Biochemist: The target is the putative addiction module antidote protein from Pasteurellaceae, with this sequence: MKFIEYDAAKYLTDEETIAFYLTDALENGSEAEFLLALKNVAKARGMTQLAKDSGVPRESLYKTLSGESKPRFETITKIVNALGVNLAFTPRSTSI
The starting binder is a nanobody, numbered sequentially from its first residue: QVQLVESGGGLVQAGGSLRLSCAASGYDISFLNTGWFRQAPGKEREGVAAMIVLAGSTLYADSVKGRFTISRDKGKNTVYLQMDSLKPEDTATYYCAAVRLTRPASEFDHWGQGTQVTVSS

This is the structural model for those sequences.
């Protein structure tokens, strides 16, 4: 029951697409799903470059994005900011 | 809690057209890879058409290419399958399916109950 192999990282090439993708995972997914989404974006950027841009050591990026540790919020914000996007809050819908 | 409900199936003569609808609830279809699958009695379920959001592309089985069109209406949270030039071999139960963007698109995990399409003579 499949059409095509799909790797989201291949298409995460600009800040608008990255923001769209991460927003869905944050608002509609579990914590684990959000970390998976960050991992996919990190793959698109390159882990070494993301470490430089975020100030998070590369080893810490791997642990955080693999789910081996519970990340500090500070670590998440550093990664998100380095990706060129902002965290934002929207009012929750009471339907859907 | 993605829920998918198909409609629009029915009996149609060969050469005719039908439009299937898949109303989604519990999730915005803008964030879902969606597709149509079909299963005839005694056969395996097969993919018919898919819409891959991040790739910005649509995919079709060779057997329906040029005759079927997948589309969506974000305002109605609904996915469509326009089926033209129908043939008796298109007779099947048609299923709408969806999968979250972070999951492999080859592994659709939300399914409707199906709608029957029967193409006569």
């Amino acid at each position: 029951m499949k059409f095509i192999e799909y790797d989201a990282a291949k298409y995460l090439t600009d800040e608008e697409t990255i923001a769209f993708y991460l927003t869905d995972a944050l608002e509609n997914g579990s914590e684990a799903e959000f970390l998976l989404a960050l991992k996919n974006v990190a793959k698109a950027r390159g882990m070494t470059q993301l470490a430089k841009d975020s100030g998070v050591p590369r080893e810490s990026l791997y642990k955080t994005l693999s789910g081996e540790s519970k990340p500090r919020f500070e670590t998440i914000t550093k990664i998100v900011n380095a990706l060129g996007v902002n965290l934002a809050f929207t009012p929750r819908s009471t339907s859907i | 809690q993605v829920q998918l409900v198909e409609s629009g199936g029915g009996l149609v003569q060969a050469g005719g057209s039908l439009r299937l609808s898949c109303a989604a609830s519990g999730y915005d279809i803008s964030f879902l890879n969606t597709g149509w699958f079909r299963q005839a009695p005694g056969k395996e379920r097969e993919g018919v058409a898919a819409m891959i959001v991040l790739a910005g592309s649509t995919l079709y089985a060779d057997s329906v290419k040029g005759r079927f069109t997948i589309s969506r209406d974000k305002g109605k949270n609904t996915v469509y399958l326009q089926m033209d030039s129908l043939k008796p071999e298109d007779t099947a139960t048609y299923y709408c399916a969806a999968v979250r963007l972070t999951r492999p698109a080859s592994e659709f995990d939300h399914w409707g109950q199906g709608t029957q399409v029967t193409v006569s003579s």
Every structure and every binding outcome discussed here is computed from models of the two proteins together, not measured. Take P104→E first. P104 is in the binder's CDR3 loop and makes no steady contact with the target. What does a glutamate do there?

Structural biologist: This candidate is predicted to bind much more tightly than the starting design, so it becomes the running best. E104 itself only grazes target Y6, L36 and N40. Elsewhere in the binder, the L101 backbone now hydrogen-bonds to target Y6, the S106 side chain hydrogen-bonds to that residue's backbone, and I52 packs against target I4, while A105 lets go of Y6. A charged side chain probably suits this polar edge near N40, though such light contacts don't account for the size of the gain.

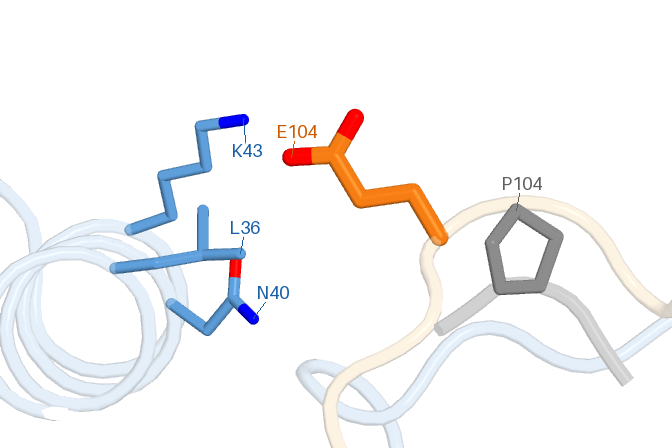
Close-up of P104→E, with the old side chain in gray, the new one in orange and target residues L36, N40 and K43 in blue. Each close-up shows one of several predicted models, with close polar atoms joined by dashes; the description keeps to bonds found in a majority of the models.

Biochemist: With E104 in place, consider the pair Y27→P/L54→F. In CDR1, Y27 hydrogen-bonds to target D24 and packs on N28. In CDR2, L54 sits among target Y6, A8, Y11, F20 and Y21. How does the double substitution fare?

Structural biologist: It scores far below the running best, which stays as it was. The model can't place either new side chain with confidence, so there are no new contacts to read. Proline can't supply the polar group that tyrosine offers D24, and phenylalanine is bulkier than leucine; either could hurt. Because the two changes arrive together, the loss can't be assigned to one of them.

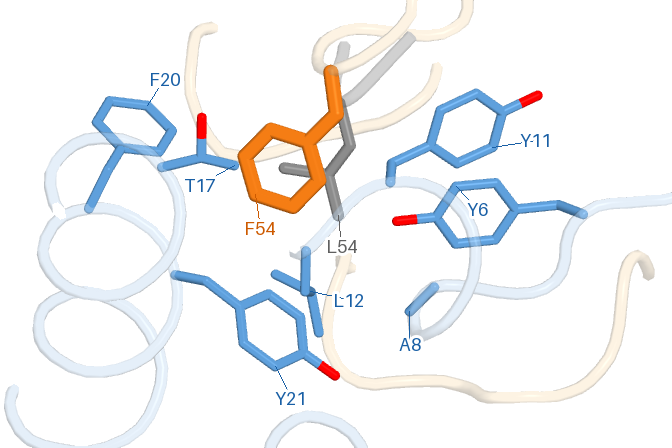
Close-up of L54→F, with target residues Y6, A8, Y11, L12, T17, F20 and Y21.

Biochemist: What about L101→P in CDR3? The leucine side chain packs on target F20 and Y21, and its backbone hydrogen-bonds to target Y6.

Structural biologist: L101→P is predicted to be severely damaging, and it is not carried forward. The proline has no reliable modelled position. A likely reason is that proline has no backbone N–H to give and a smaller, more rigid side chain, so it is a poor stand-in at a position that uses both its backbone and its greasy side chain.

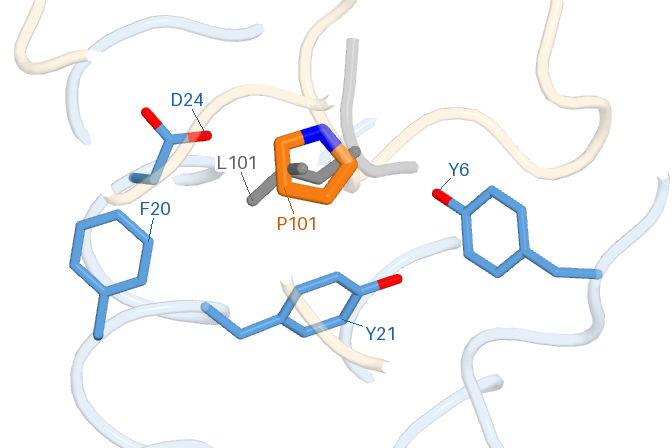
Close-up of L101→P, with target residues Y6, F20, Y21 and D24.

Biochemist: Now L59→R, at the far end of CDR2. L59 lies against target F3 and I4, both hydrophobic. Does a long, positively charged side chain work there?

Structural biologist: It is predicted to be tolerated, scoring about level with the running best, which is kept. R59 still packs on F3 and its side chain hydrogen-bonds to the F3 backbone, but the contact with I4 is gone. The new hydrogen bond may roughly repay the lost greasy contact.

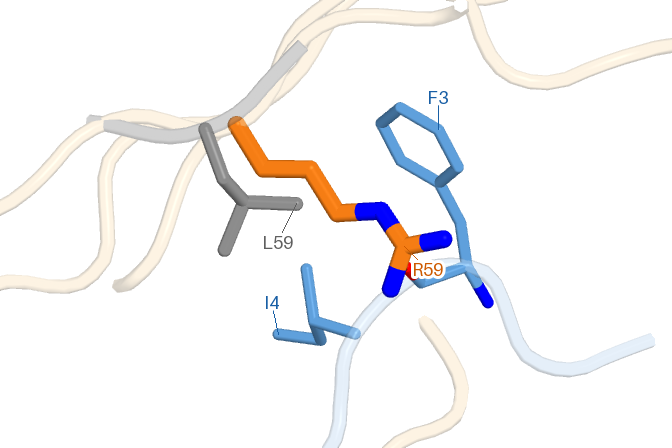
Close-up of L59→R, with target residues F3 and I4.

Biochemist: Back to position 104, with E104→I. The glutamate only grazes target Y6, L36 and N40. Would a greasy side chain make more of that spot?

Structural biologist: It is predicted to diminish binding sharply, and E104 remains. I104 does pack on target N40, yet the binder loses contacts elsewhere: F37 and R45 both leave target M1, and I52 leaves I4. Isoleucine puts a hydrophobic surface beside a polar asparagine and gives up the charge, which probably suits this edge badly.

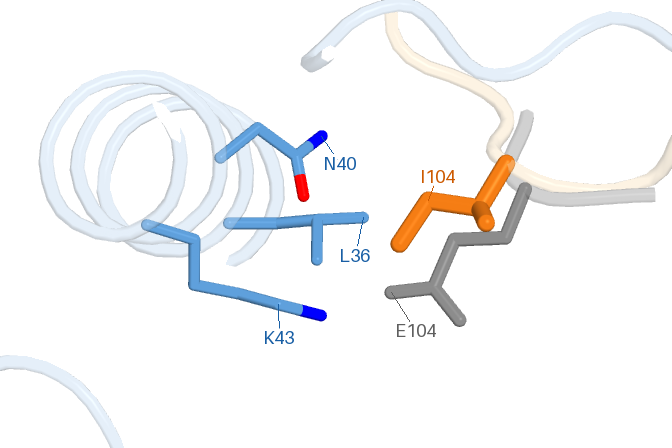
Close-up of E104→I, with target residues L36, N40 and K43.

Biochemist: Consider L54→I, a change of shape more than of chemistry. L54 packs on target Y6, A8, Y11, F20 and Y21.

Structural biologist: Subtle as it looks, this candidate scores far below the running best, and L54 is retained. I54 keeps Y6, Y11 and Y21 and picks up L12 and T17, but loses A8 and F20; the neighboring V53 also loses F20. Isoleucine is as hydrophobic as leucine and the same size, so the different branching of the side chain is the likelier culprit.

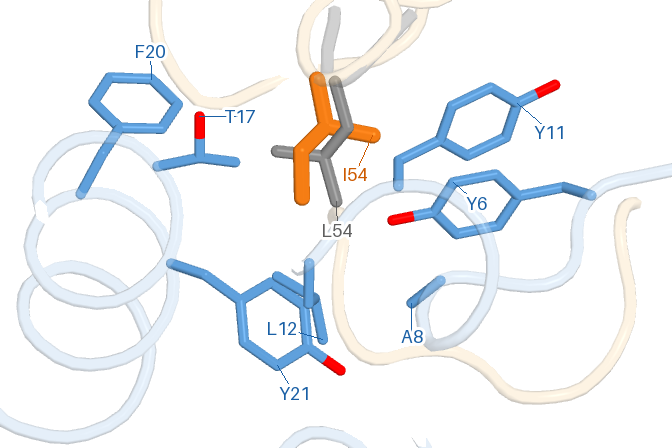
Close-up of L54→I, with target residues Y6, A8, Y11, L12, T17, F20 and Y21.

Biochemist: And L54→W? It swaps the leucine, with those same five target neighbors, for the largest side chain available.

Structural biologist: L54→W is predicted to bind far more weakly, so the running best is unchanged. The tryptophan can't be placed confidently, which leaves its contacts unknown. Its bulk is probably too much for a spot already lined by several target side chains.

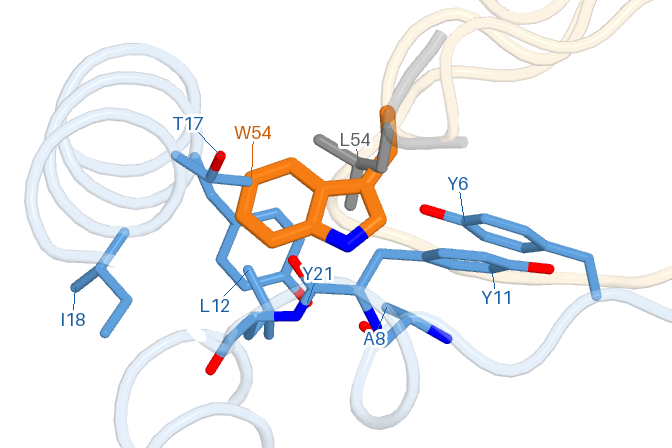
Close-up of L54→W, with the variant laid onto the earlier design's pose and target residues Y6, A8, Y11, L12, T17, I18 and Y21.

Biochemist: In CDR1, F31→Y adds just a hydroxyl. F31 packs on target F20 and D24. Does the extra polar group matter?

Structural biologist: It is predicted to be advantageous by a clear margin, and Y31 joins E104 in the running best. The listed contacts are the same as before, F20 and D24, so they don't explain the gain by themselves. Tyrosine keeps the aromatic ring for F20 while offering a polar group near the charged D24, which is a plausible reason.

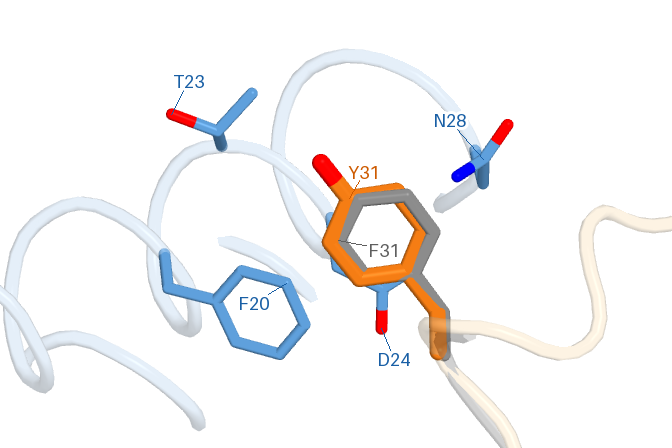
Close-up of F31→Y, with target residues F20, T23, D24 and N28.

Biochemist: Next door is S30→W. The serine barely reaches target F20, so a tryptophan could cover far more of it.

Structural biologist: The prediction hardly moves: this candidate scores level with the running best, which stands. W30 does pack on F20, as its size would suggest. That added contact brings no predicted benefit, perhaps because F20 is already covered by other binder residues, Y31 among them.

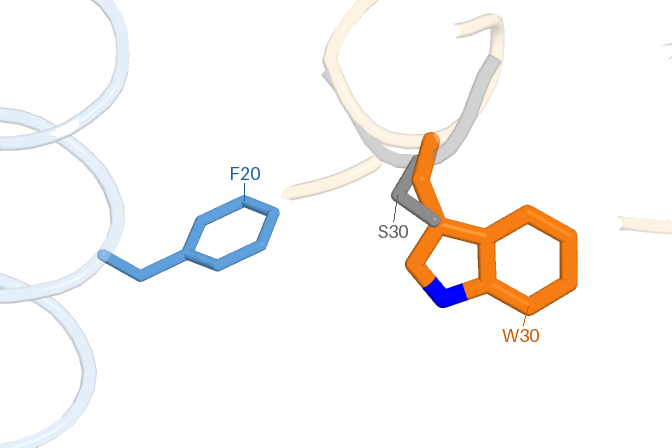
Close-up of S30→W, with target residue F20.

Biochemist: Position 54 again, this time with L54→N. It exchanges the leucine that packs on target Y6, A8, Y11, F20 and Y21 for a polar side chain.

Structural biologist: Binding is predicted to fall steeply, and L54 stays. The model gives no dependable position for N54. Asparagine is smaller and polar, so it probably can't replace leucine's hydrophobic contacts with this largely greasy and aromatic group.

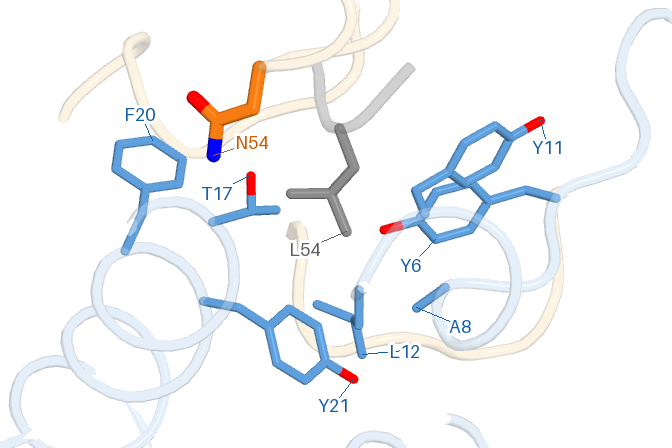
Close-up of L54→N, with the variant laid onto the earlier design's pose and target residues Y6, A8, Y11, L12, T17, F20 and Y21.

Biochemist: In CDR3, S106→G removes a side chain that lightly touches target I4, E5 and Y6. How much does that side chain contribute?

Structural biologist: Little, on this evidence: the substitution is predicted to be neutral, and the running best keeps its serine. G106 still brushes I4 and Y6, losing only the light touch on E5. With so small a side chain and such weak contacts, there was probably not much to lose.

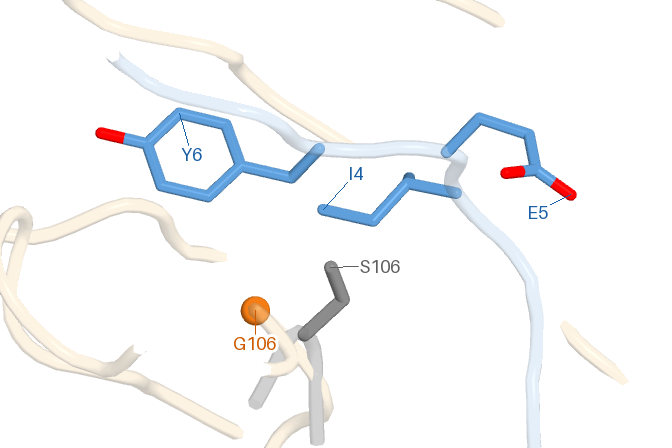
Close-up of S106→G, with target residues I4, E5 and Y6.

Biochemist: N33→V, in CDR1, replaces a polar side chain that only skims target Y6 with a hydrophobic one. Does the aromatic neighbor welcome it?

Structural biologist: The candidate is predicted to bind much more weakly, and N33 is kept. V33 does pack on Y6, but contacts shift around it. Binder Y27 moves off target N28 and onto F20 and D24, Y31 trades D24 for T17, and V53 loses F20. The direct contact improves, so it can't explain the drop; the loss of a polar side chain and the disturbed neighbors may.

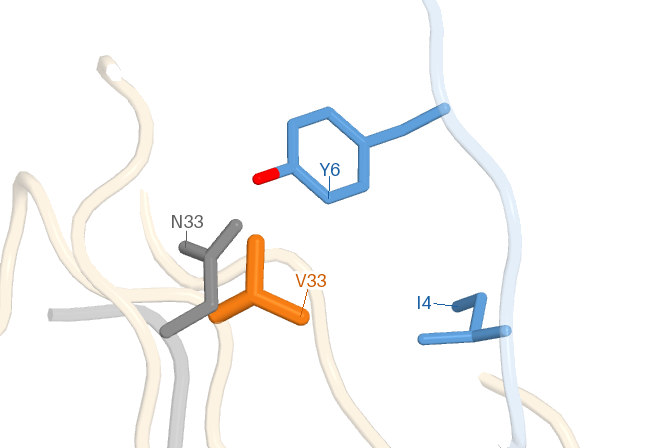
Close-up of N33→V, with target residues I4 and Y6.

Biochemist: Then R100→L in CDR3. The arginine forms a salt bridge with target E33, and its side chain hydrogen-bonds to the backbone of target N28.

Structural biologist: That is predicted to be heavily damaging, so R100 remains. L100 just grazes E33, and both polar interactions vanish. Leucine has no charge to pair with the glutamate and no group that can hydrogen-bond, which is a straightforward likely cause.

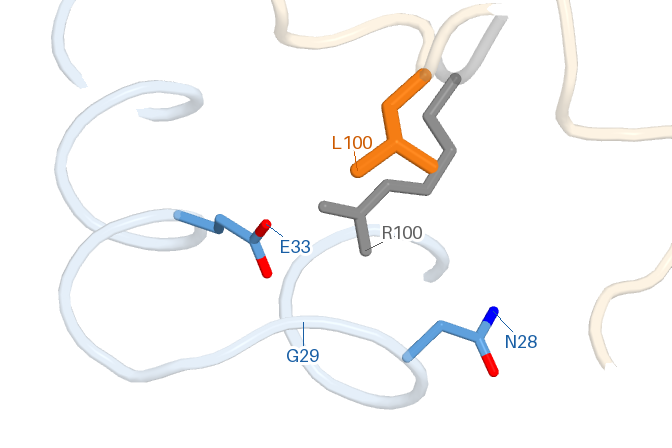
Close-up of R100→L, with target residues N28, G29 and E33.

Biochemist: Here is another pair, D28→F/V53→W. D28 in CDR1 barely meets target I96, while V53 in CDR2 packs on target F20. What do two large aromatic side chains do?

Structural biologist: Together they score far below the running best, which is unchanged. Neither F28 nor W53 settles into a pose the model trusts. The added bulk may be hard to accommodate, but nothing here separates the effect of one substitution from the other.

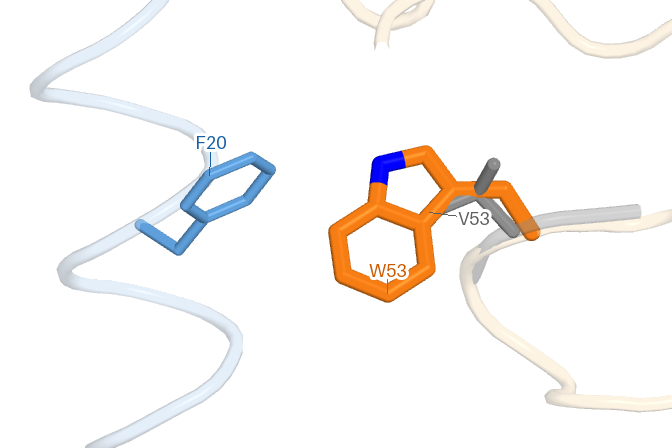
Close-up of V53→W, with target residue F20.

Biochemist: L101→F keeps position 101 hydrophobic but makes it aromatic. L101 packs on target F20 and Y21, with its backbone hydrogen-bonded to Y6. Is the larger ring an improvement?

Structural biologist: No, it is predicted to diminish binding greatly, and the leucine stays. On paper the contacts look richer: F101 keeps all of those and adds D24, and R100 gains a salt bridge with D24. Only V53's contact with F20 is lost. The contacts therefore don't explain the result, though a bulkier ring may fit less comfortably than leucine.

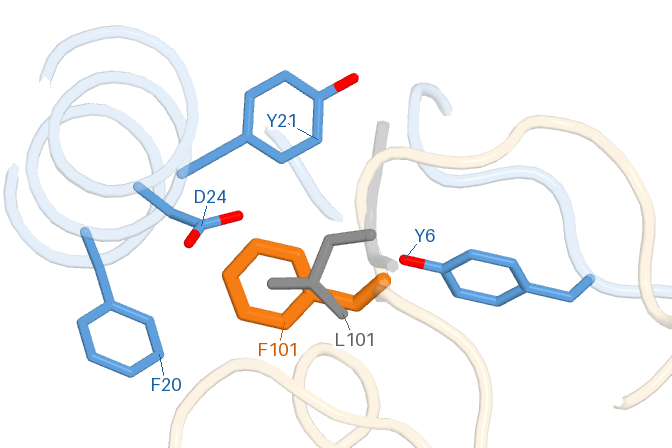
Close-up of L101→F, with target residues Y6, F20, Y21 and D24.

Biochemist: Try Y31→S. The tyrosine packs on target F20 and D24; serine keeps a hydroxyl but drops the ring.

Structural biologist: This one is predicted to bind more weakly by a clear margin, so Y31 is retained. S31 merely brushes F20 and D24. Other binder residues pick up contacts, L54 with L12, R100 with N28 and T102 with A37, but V53 loses F20 and L54 loses Y6. The missing aromatic ring is the likely reason, as a hydroxyl alone can't cover F20.

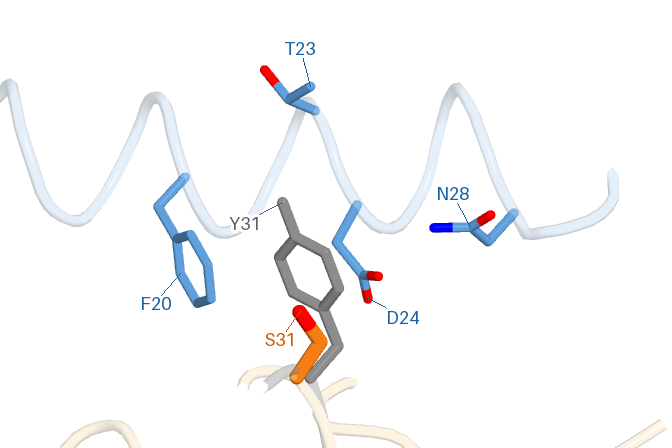
Close-up of Y31→S, with target residues F20, T23, D24 and N28.

Biochemist: What of A55→D/L59→Y, both in CDR2? A55 packs on target Y11, and in the running best L59 packs on target I4.

Structural biologist: The pair scores clearly below the running best and is dropped. Both new residues hold the old contacts, D55 on Y11 and Y59 on I4. Around them, N33 gains Y6, I52 gains Y11 and T102 gains A37, while V53 loses F20, L54 loses A8 and F108 loses I4. A charge set against an aromatic ring may be unfavorable, but the two changes can't be told apart.

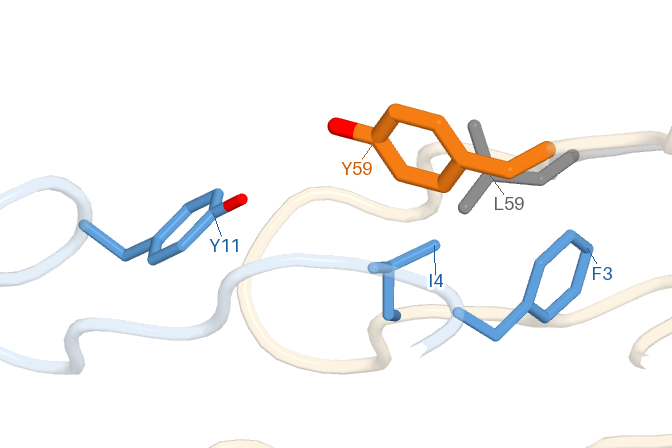
Close-up of L59→Y, with target residues F3, I4 and Y11.

Biochemist: Consider T102→V/R103→S in CDR3. T102 packs on target Y21, and R103 barely meets target Y6.

Structural biologist: The double substitution is predicted to boost binding clearly, and both changes enter the running best. V102 packs on Y21, A25, E33, L36 and A37, whereas S103 only grazes L36. N33 also gains Y6, I52 gains Y11, and S106 forms a backbone-to-backbone hydrogen bond with Y6; L54 gives up Y6. Valine's hydrophobic side chain probably suits this mostly greasy patch, but no candidate tests it without R103→S.

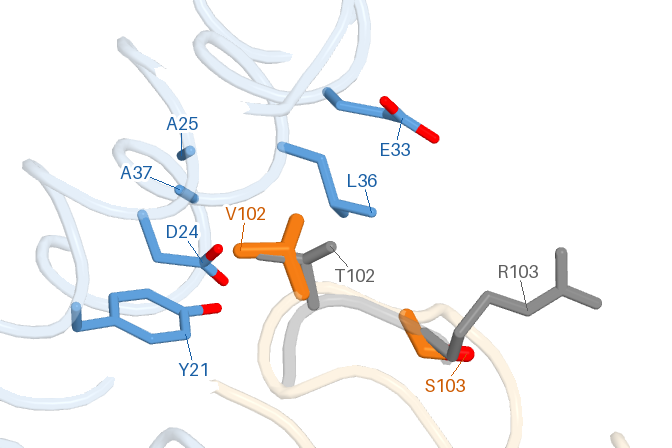
Close-up of T102→V/R103→S, with target residues Y21, D24, A25, E33, L36 and A37.

Biochemist: Which design stands at the end, and how does it compare with the start?

Structural biologist: The overall best carries F31→Y, T102→V, R103→S and P104→E, and it is predicted to bind far more tightly than the starting design. Its sequence is: QVQLVESGGGLVQAGGSLRLSCAASGYDISYLNTGWFRQAPGKEREGVAAMIVLAGSTLYADSVKGRFTISRDKGKNTVYLQMDSLKPEDTATYYCAAVRLVSEASEFDHWGQGTQVTVSS

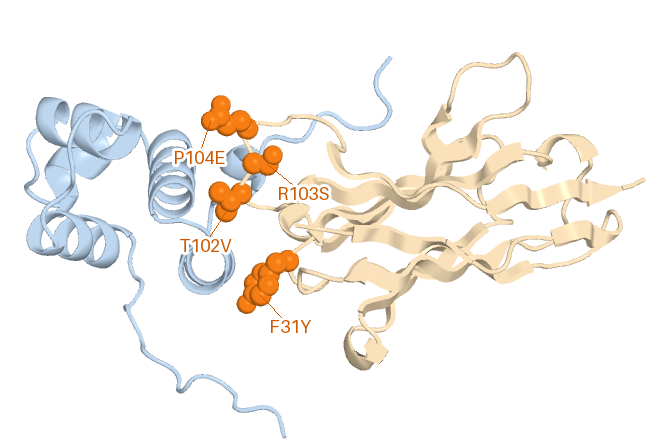
The whole final complex, with the target in pale blue, the binder in pale orange and the side chains that differ from the start as orange spheres.

Biochemist: So what does this target want from a binder?

Structural biologist: The predictions favor a hydrophobic center with polar contacts around it. At 54, leucine is the side chain to keep: isoleucine, tryptophan and asparagine each cost a great deal alone, and phenylalanine failed alongside Y27→P. Position 101 also favors leucine, against target F20 and Y21, with proline and phenylalanine both much worse.

Position 31 calls for an aromatic ring, best as tyrosine, beside F20 and D24. Position 100 needs arginine's charge for E33, and 104 favors glutamate over proline or isoleucine. N33 is better left polar than changed to valine. Valine at 102 looks well matched to the patch around Y21, L36 and A37, though its benefit is known only together with S103.

Some positions are more forgiving. S30→W, L59→R and S106→G make little predicted difference, so extra contact there is not worth chasing for its own sake. What to avoid is extra bulk at 54 or 101, lost charge at 100 or 104, and the pairs Y27→P/L54→F, D28→F/V53→W and A55→D/L59→Y, whose individual effects remain unresolved.